The surface this binder covers is a patchwork of hydrophobic side chains, exposed backbone and polar loops on the MOSC domain of molybdenum cofactor sulfurase 2 from Culex quinquefasciatus. The binder is a 71-residue miniprotein. Every structure and binding outcome described here is computed, not measured.

Target sequence: QSDDEARTLRKSTTEIALSNQAQFLLINQASVRWLADLVPDWDDLSQEPTLESLVDRFRGNLIIDSVKPLEESSWTQLRIGPLEFSVDGPCSRCQMICIDQSSGTRTAEPLRTIAREFKGKMRFGIYLSHVKSLEGSDEKLLHCGSPLQVV

Starting binder: QIRVRLGPLPDVSVPVQIAGVEVEVSLSPDGREAALLFNDGSDRVILIVPIETDDPDADIEAAFRRFLRNR

Structure prediction before any mutation:
């Protein structure tokens, strides 16, 4: 009985693989700020969301704040701390990013503005996969605050 | 210099429990590595572990427990 309960609480690798997602999603706060500045009307909100709350809506595993917005769209390979990553492509977004996480209120933004700015393509953020090194079987650790270098 | 912050565990990716720690797990496309995102004390970290057998769940658990013993 306890084994069944422990197994029920543990997410299996099969369930993770069925999600069909890349290993990591990178969100650039500079790009989110740029996007927020372009939204004309945050519909039914007394105030626009804070930058932090808006960034959180994109559900990135890796969050950066670069100097130039959208520069991540051109990246193909990165080094973050001891790890190398390849860019798999842009992340498709749906109306989930339009829900205020604290209140549950749904609006058309920021998805409508993304669609407008990207020729109808609802893509924001980039997917990354770790690139195995020559030390391939060694376990590697990445800490919050690690530096990012574009390769 | 761009610094990377590790984001919160997303709602759509339910964390698993390993040794009493909530761990978000993702597999590499070839299934040969797992990335484990978790809180190590007050620090948020990613640990890359190899998948070396036909039982990825066991490999992940063993590697994570080894990390906890050795830190």
């Amino acid at each position: 009985q306890s084994d069944d309960e422990a197994r029920t609480l543990r997410k299996s690798t099969t369930e993770i693989a069925l999600s069909n997602q890349a290993q990591f999603l990178l969100i650039n706060q500079a790009s989110v700020r740029w996007l927020a500045d372009l939204v004309p009307d945050w519909d039914d909100l007394s105030q626009e969301p804070t930058l932090e709350s808006l960034v959180d809506r994109f559900r990135g595993n890796l969050i950066i704040d670069s100097v130039k917005p959208l520069e991540e769209s051109s990246w193909t390979q990165l080094r973050i701390g001891p790890l190398e990553f390849s860019v798999d492509g842009p992340c498709s977004r749906c109306q989930m990013i339009c829900i205020d996480q604290s209140s549950g209120t749904r609006t058309a933004e920021p998805l409508r503005t993304i669609a407008r700015e990207f020729k109808g393509k609802m893509r924001f953020g980039i997917y990354l996969s770790h690139v195995k090194s020559l030390e391939g079987s060694d376990e590697k650790l990445l800490h919050c605050g690690s530096p990012l270098q574009v390769v | 210099q761009i610094r990377v912050r590790l984001g919160p565990l997303p709602d759509v990716s339910v964390p698993v429990q390993i040794a009493g720690v909530e761990v978000e797990v993702s597999l590499s496309p070839d299934g040969r590595e797992a990335a484990l995102l978790f809180n190590d004390g007050s620090d948020r970290v990613i640990l890359i572990v190899p998948i070396e057998t036909d039982d990825p769940d066991a490999d992940i658990e063993a590697a994570f427990r080894r990390f906890l013993r050795n830190r």

Binder residues 2 to 7 form a loop that hydrogen-bonds to the target's backbone, as does the binder's fourth strand at residues 44, 46 and 48. Each mutant is made from, and compared with, the current lead, which is initially the starting binder.

Q: What does D43W do on the binder's fourth strand?

A: Predicted binding is about the same, and the substitution is not kept. The aspartate hydrogen-bonds to target H143, whereas tryptophan only grazes H143 and C144. That bond appears dispensable, though small changes elsewhere may compensate.

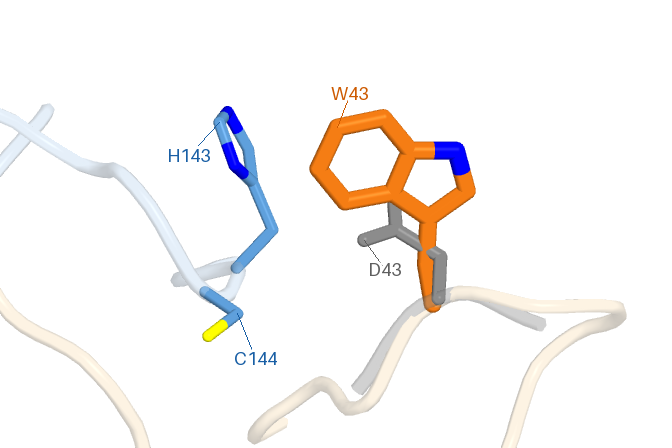
D43W beside target H143 and C144, with the old side chain in gray, the new one in orange and target residues in blue. These views use one predicted model apiece and draw its polar contacts as dashes; the description keeps to bonds found in a majority of the models.

Q: How does R3V+L6M+V25F fare, in the N-terminal loop and second strand?

A: It comes out level in the prediction, so the current lead stays. Valine 3 loses arginine's hydrogen bond to the target G145 backbone. Methionine 6 adds target L62 and H143 to leucine's contacts, and phenylalanine 25 reaches beyond target I16 to L9, S12 and T13. Binder R44 also loses its backbone bond to target C144, so extra packing and lost bonds may cancel.

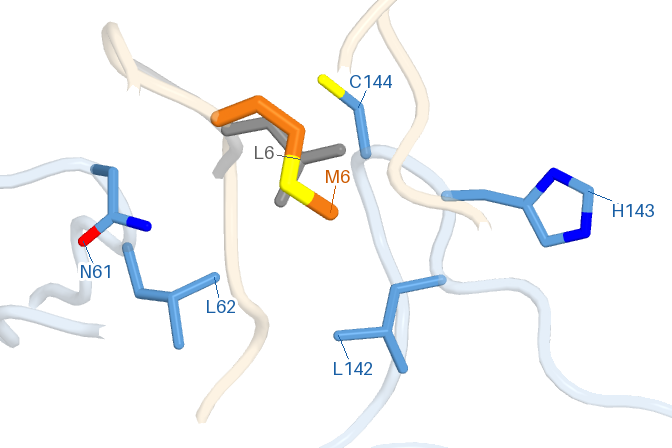
L6M among target L62, L142, H143 and C144.

Q: What about S28Y+E33W, two aromatics in a loop and the third strand?

A: Predicted binding is weaker, and both are dropped. Where serine only brushes target Q23, tyrosine hydrogen-bonds to H130 and rests against K132. Tryptophan gives up glutamate's bond to target H130 and lies against K132 and S137. Binder A35 and I48 lose contact with target F24 and H130, respectively, suggesting that the added bulk disturbs nearby packing.

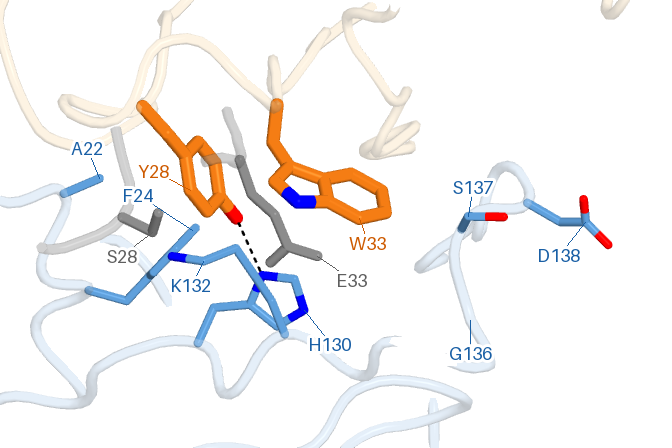
S28Y+E33W near target F24, H130, K132 and S137.

Q: What follows from V4H+S26F, in the N-terminal loop and second strand?

A: A large predicted loss follows, and neither is kept. Binder V4 normally nestles among target L62, I64, I80 and L148, while binder S26 hardly meets the target. A polar ring plausibly suits that hydrophobic pocket poorly, but the mutant cannot be placed reliably, and either substitution could be responsible.

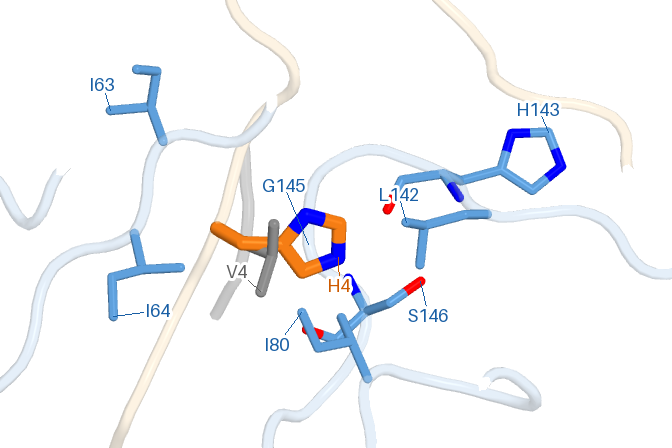
V4H with target I63, I64, I80 and L142.

Q: How does D43F+I48D+D57T do, spanning the fourth strand and the helix?

A: It is predicted to bind far more weakly and is discarded. In the current lead, binder D43 and D57 hydrogen-bond to target H143 and T13, and binder I48 leans on target F24 and H130. The mutant has no dependable bound arrangement. Placing a charge against those rings is a likely cost, although I48D is not tested alone.

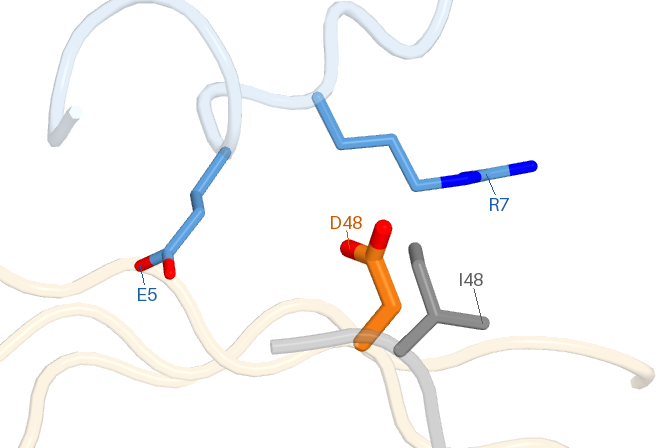
I48D with target E5 and R7, the old binder overlaid on the new pose.

Q: What is the effect of V14T+E33Q+E52L, in the first strand, third strand and a loop?

A: The predicted effect is slightly negative, so the current lead stands. Threonine loses valine's contact with target K11. Glutamine keeps the hydrogen bond to target H130 and adds one to its backbone, while binder position 52 makes no lasting contact either way. An added hydrogen bond does not guarantee a net gain.

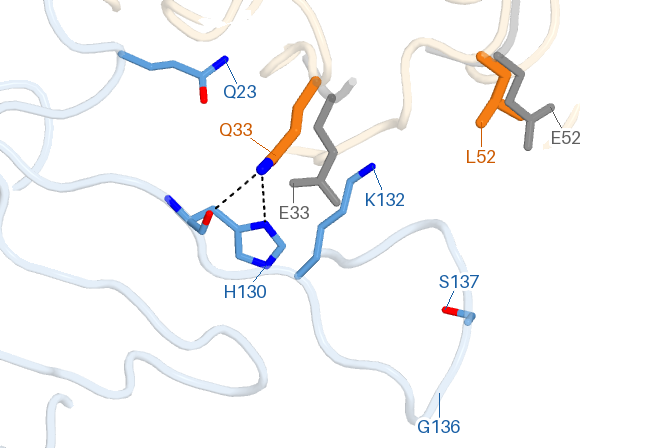
E33Q+E52L, shown with target Q23, H130 and K132.

Q: What does V4S do in the N-terminal loop?

A: It comes out far behind in the prediction, and valine stays. Serine leaves the hydrophobic pocket and merely skims target N61 and L62, losing the backbone bonds to G145 and S146. The binder shifts, its I2 moving from target S66 and W75 to I80 and L142. This single substitution suggests that valine's nonpolar side chain holds the loop in register.

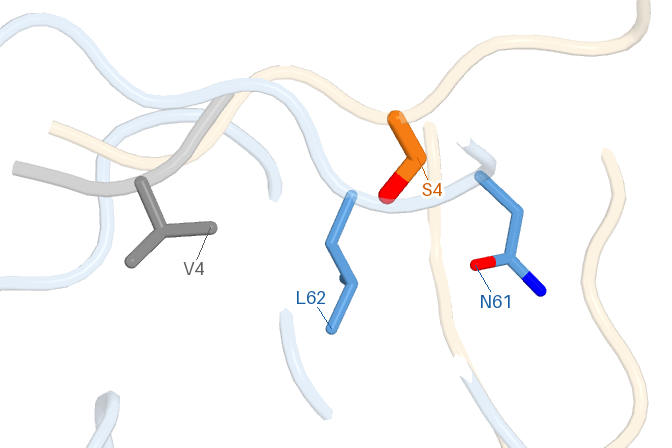
V4S with target N61 and L62, the old binder overlaid on the new pose.

Q: How does A63R fare on the binder's helix?

A: Predicted binding is essentially unchanged, and alanine is retained. Alanine has no regular partner, whereas the longer arginine forms a salt bridge with target E139. The cost of ordering a flexible side chain and stripping away its water may offset the attraction.

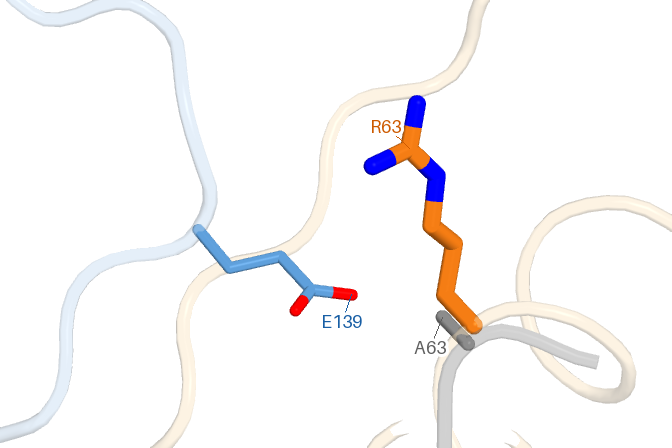
A63R beside target E139.

Q: What happens with Q1P+I48F, at the N terminus and on the fourth strand?

A: Predicted binding is stronger, and this mutant becomes the current lead. Proline gives up glutamine's contact with target P147. Phenylalanine keeps isoleucine's contacts with target F24 and H130 and the backbone bond to K140, and also presses against L83, F85, K140 and L142. Fuller occupation of this largely hydrophobic site is the likely explanation, though the two substitutions are not separated.

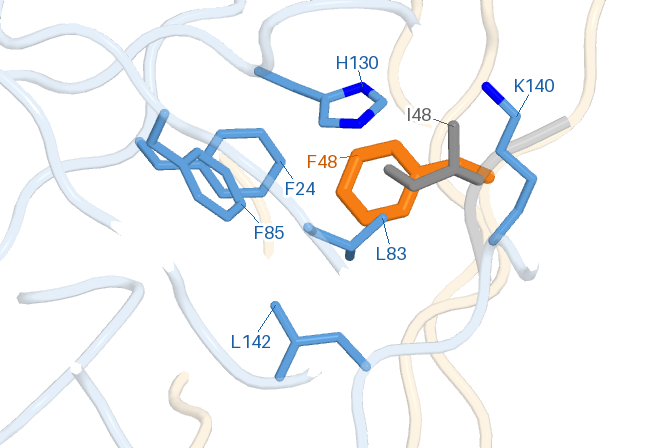
I48F among target F24, L83, F85, H130, K140 and L142.

Q: What about V4Q+S28L, both in binder loops?

A: The predicted effect is strongly negative, and the pair is rejected. No trustworthy complex emerges. Binder S28 only brushes target A22 and K132 in the current lead, so suspicion falls on the polar amide replacing valine in its pocket, in keeping with V4S.

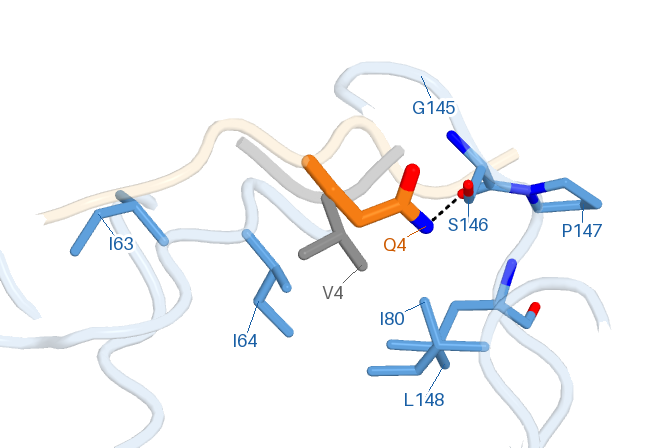
V4Q with target I63, I64, I80 and L148.

Q: What does V14T do by itself on the first strand?

A: It gives a predicted gain and joins the current lead. Neither valine nor its polar look-alike threonine holds a target contact here. Elsewhere, binder D30 trades a salt bridge with target K132 for a backbone bond with N20, but the contacts do not clearly explain the gain. The earlier mutant containing V14T had other substitutions and a different parent, so its result need not carry over.

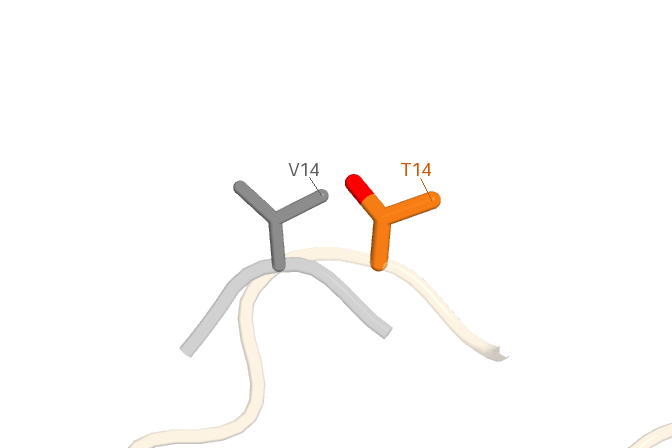
V14T, with no target residue near enough to be drawn.

Q: How does the charge reversal R32E fare in a binder loop?

A: Predicted binding is probably weaker, so arginine stays. Both side chains only graze target K132. Glutamate might seem a natural partner for lysine, yet no salt bridge forms. Contacts rearrange elsewhere, with binder P10 leaving target F24, but no clear cause stands out.

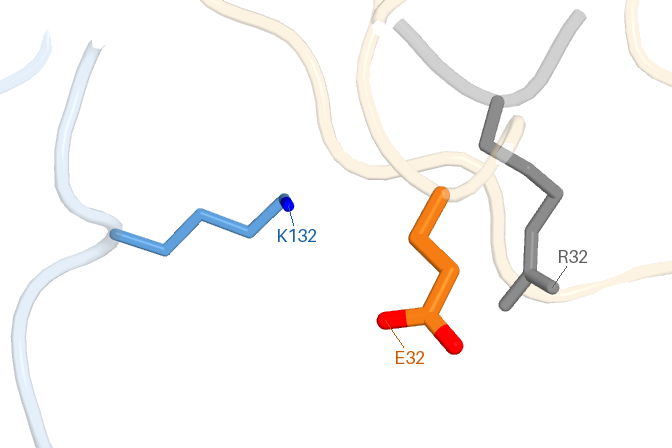
R32E near target K132.

Q: What comes of G7R+L9R+Q17T, in the N-terminal loop and first strand?

A: This mutant is predicted to bind slightly more tightly and becomes the current lead. Arginine 7 keeps glycine's backbone bond to target N61, lies along N61 and I63, and forms a salt bridge with D56. Arginine 9 exchanges leucine's contact with target F24 for L25 and N61, and hydrogen-bonds to the R59 backbone. Binder position 17 has no lasting contact before or after. Arginine's long stem and charged tip may suit this mixed surface, but no substitution is isolated.

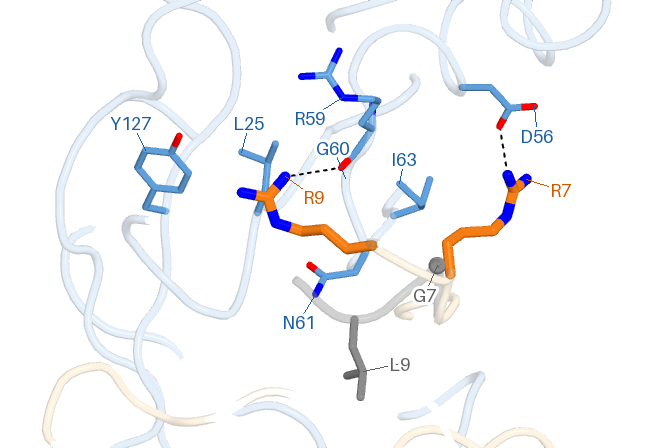
G7R+L9R with target L25, D56, R59, N61 and I63.

Q: What does I18L+A35S do, on the first and third strands?

A: The predicted effect is neutral, and neither is carried forward. Binder position 18 stays off the interface. Serine 35 hydrogen-bonds to target Q23, which alanine scarcely reaches, but binder S26 loses its backbone bond to that same residue. One polar contact may simply replace another.

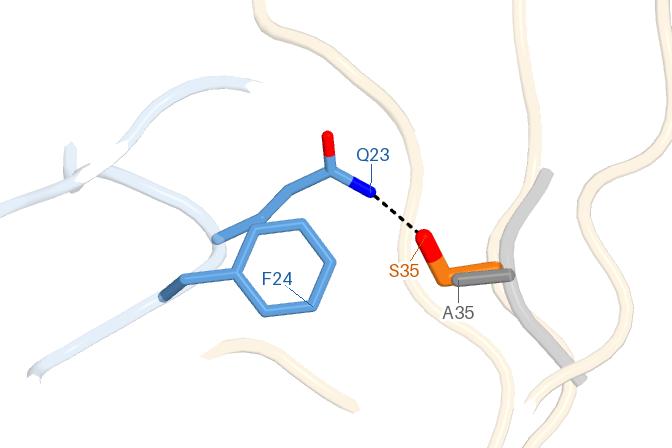
A35S beside target Q23 and F24.

Q: How does V4Y+F48N fare, in the N-terminal loop and fourth strand?

A: It falls far behind in the prediction and is set aside. The binder has no reliable placement. Tyrosine may be too large for valine's pocket, and the small, polar asparagine is unlikely to replace phenylalanine against target F24, L83 and F85. Their shares of the loss are unknown.

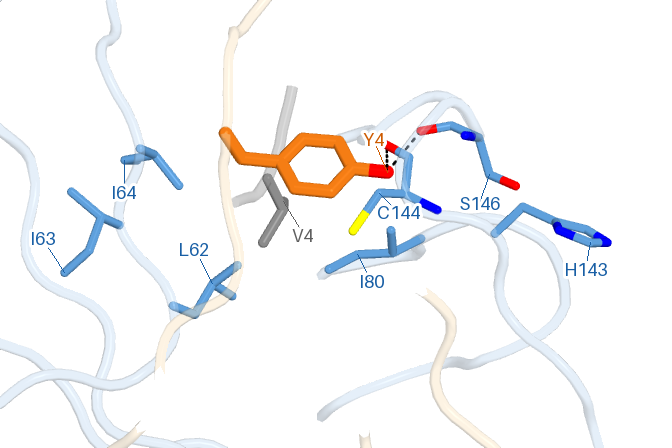
V4Y with target L62, I63, I64 and I80.

The best design overall carries Q1P+G7R+L9R+V14T+Q17T+I48F. Its predicted binding is far stronger than the starting binder's, and its interface is modelled with confidence.

Final binder: PIRVRLRPRPDVSTPVTIAGVEVEVSLSPDGREAALLFNDGSDRVILFVPIETDDPDADIEAAFRRFLRNR

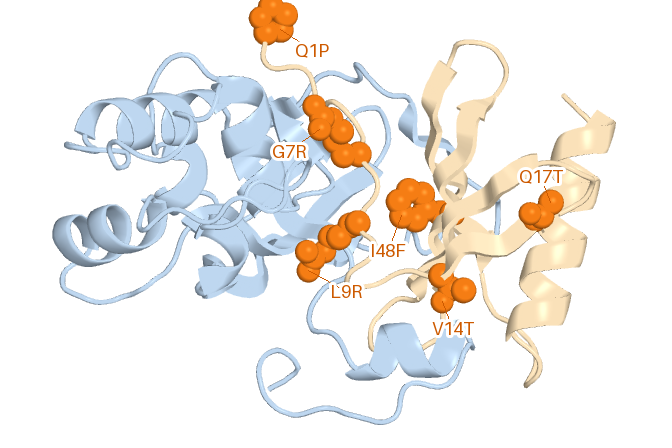
The whole final complex, with the target in pale blue, the binder in pale orange and side chains that differ from the start as orange spheres.

The predictions favor a binder that pairs backbone with backbone along its N-terminal loop and fourth strand, anchored by hydrophobic side chains. In the loop, that means I2 against target W75 and L148, L6 against target L142, and a compact, nonpolar valine at position 4 among target L62, I64, I80 and L148. On the strand, it means nonpolar residues at 45 to 47 over target L141 and L142, and phenylalanine at 48, favored together with Q1P, against target F24, L83 and F85.

Around these anchors, the predictions slightly favor the combination with arginines at binder positions 7 and 9, and they favor threonine at 14 for reasons that remain unclear. They argue against polar or bulky residues at position 4 and, on the evidence of combined substitutions only, against small polar or charged residues at 48 and paired aromatics at 28 and 33. Glutamate at 32 is probably best avoided too, and an extra peripheral salt bridge or hydrogen bond does not by itself ensure a predicted gain.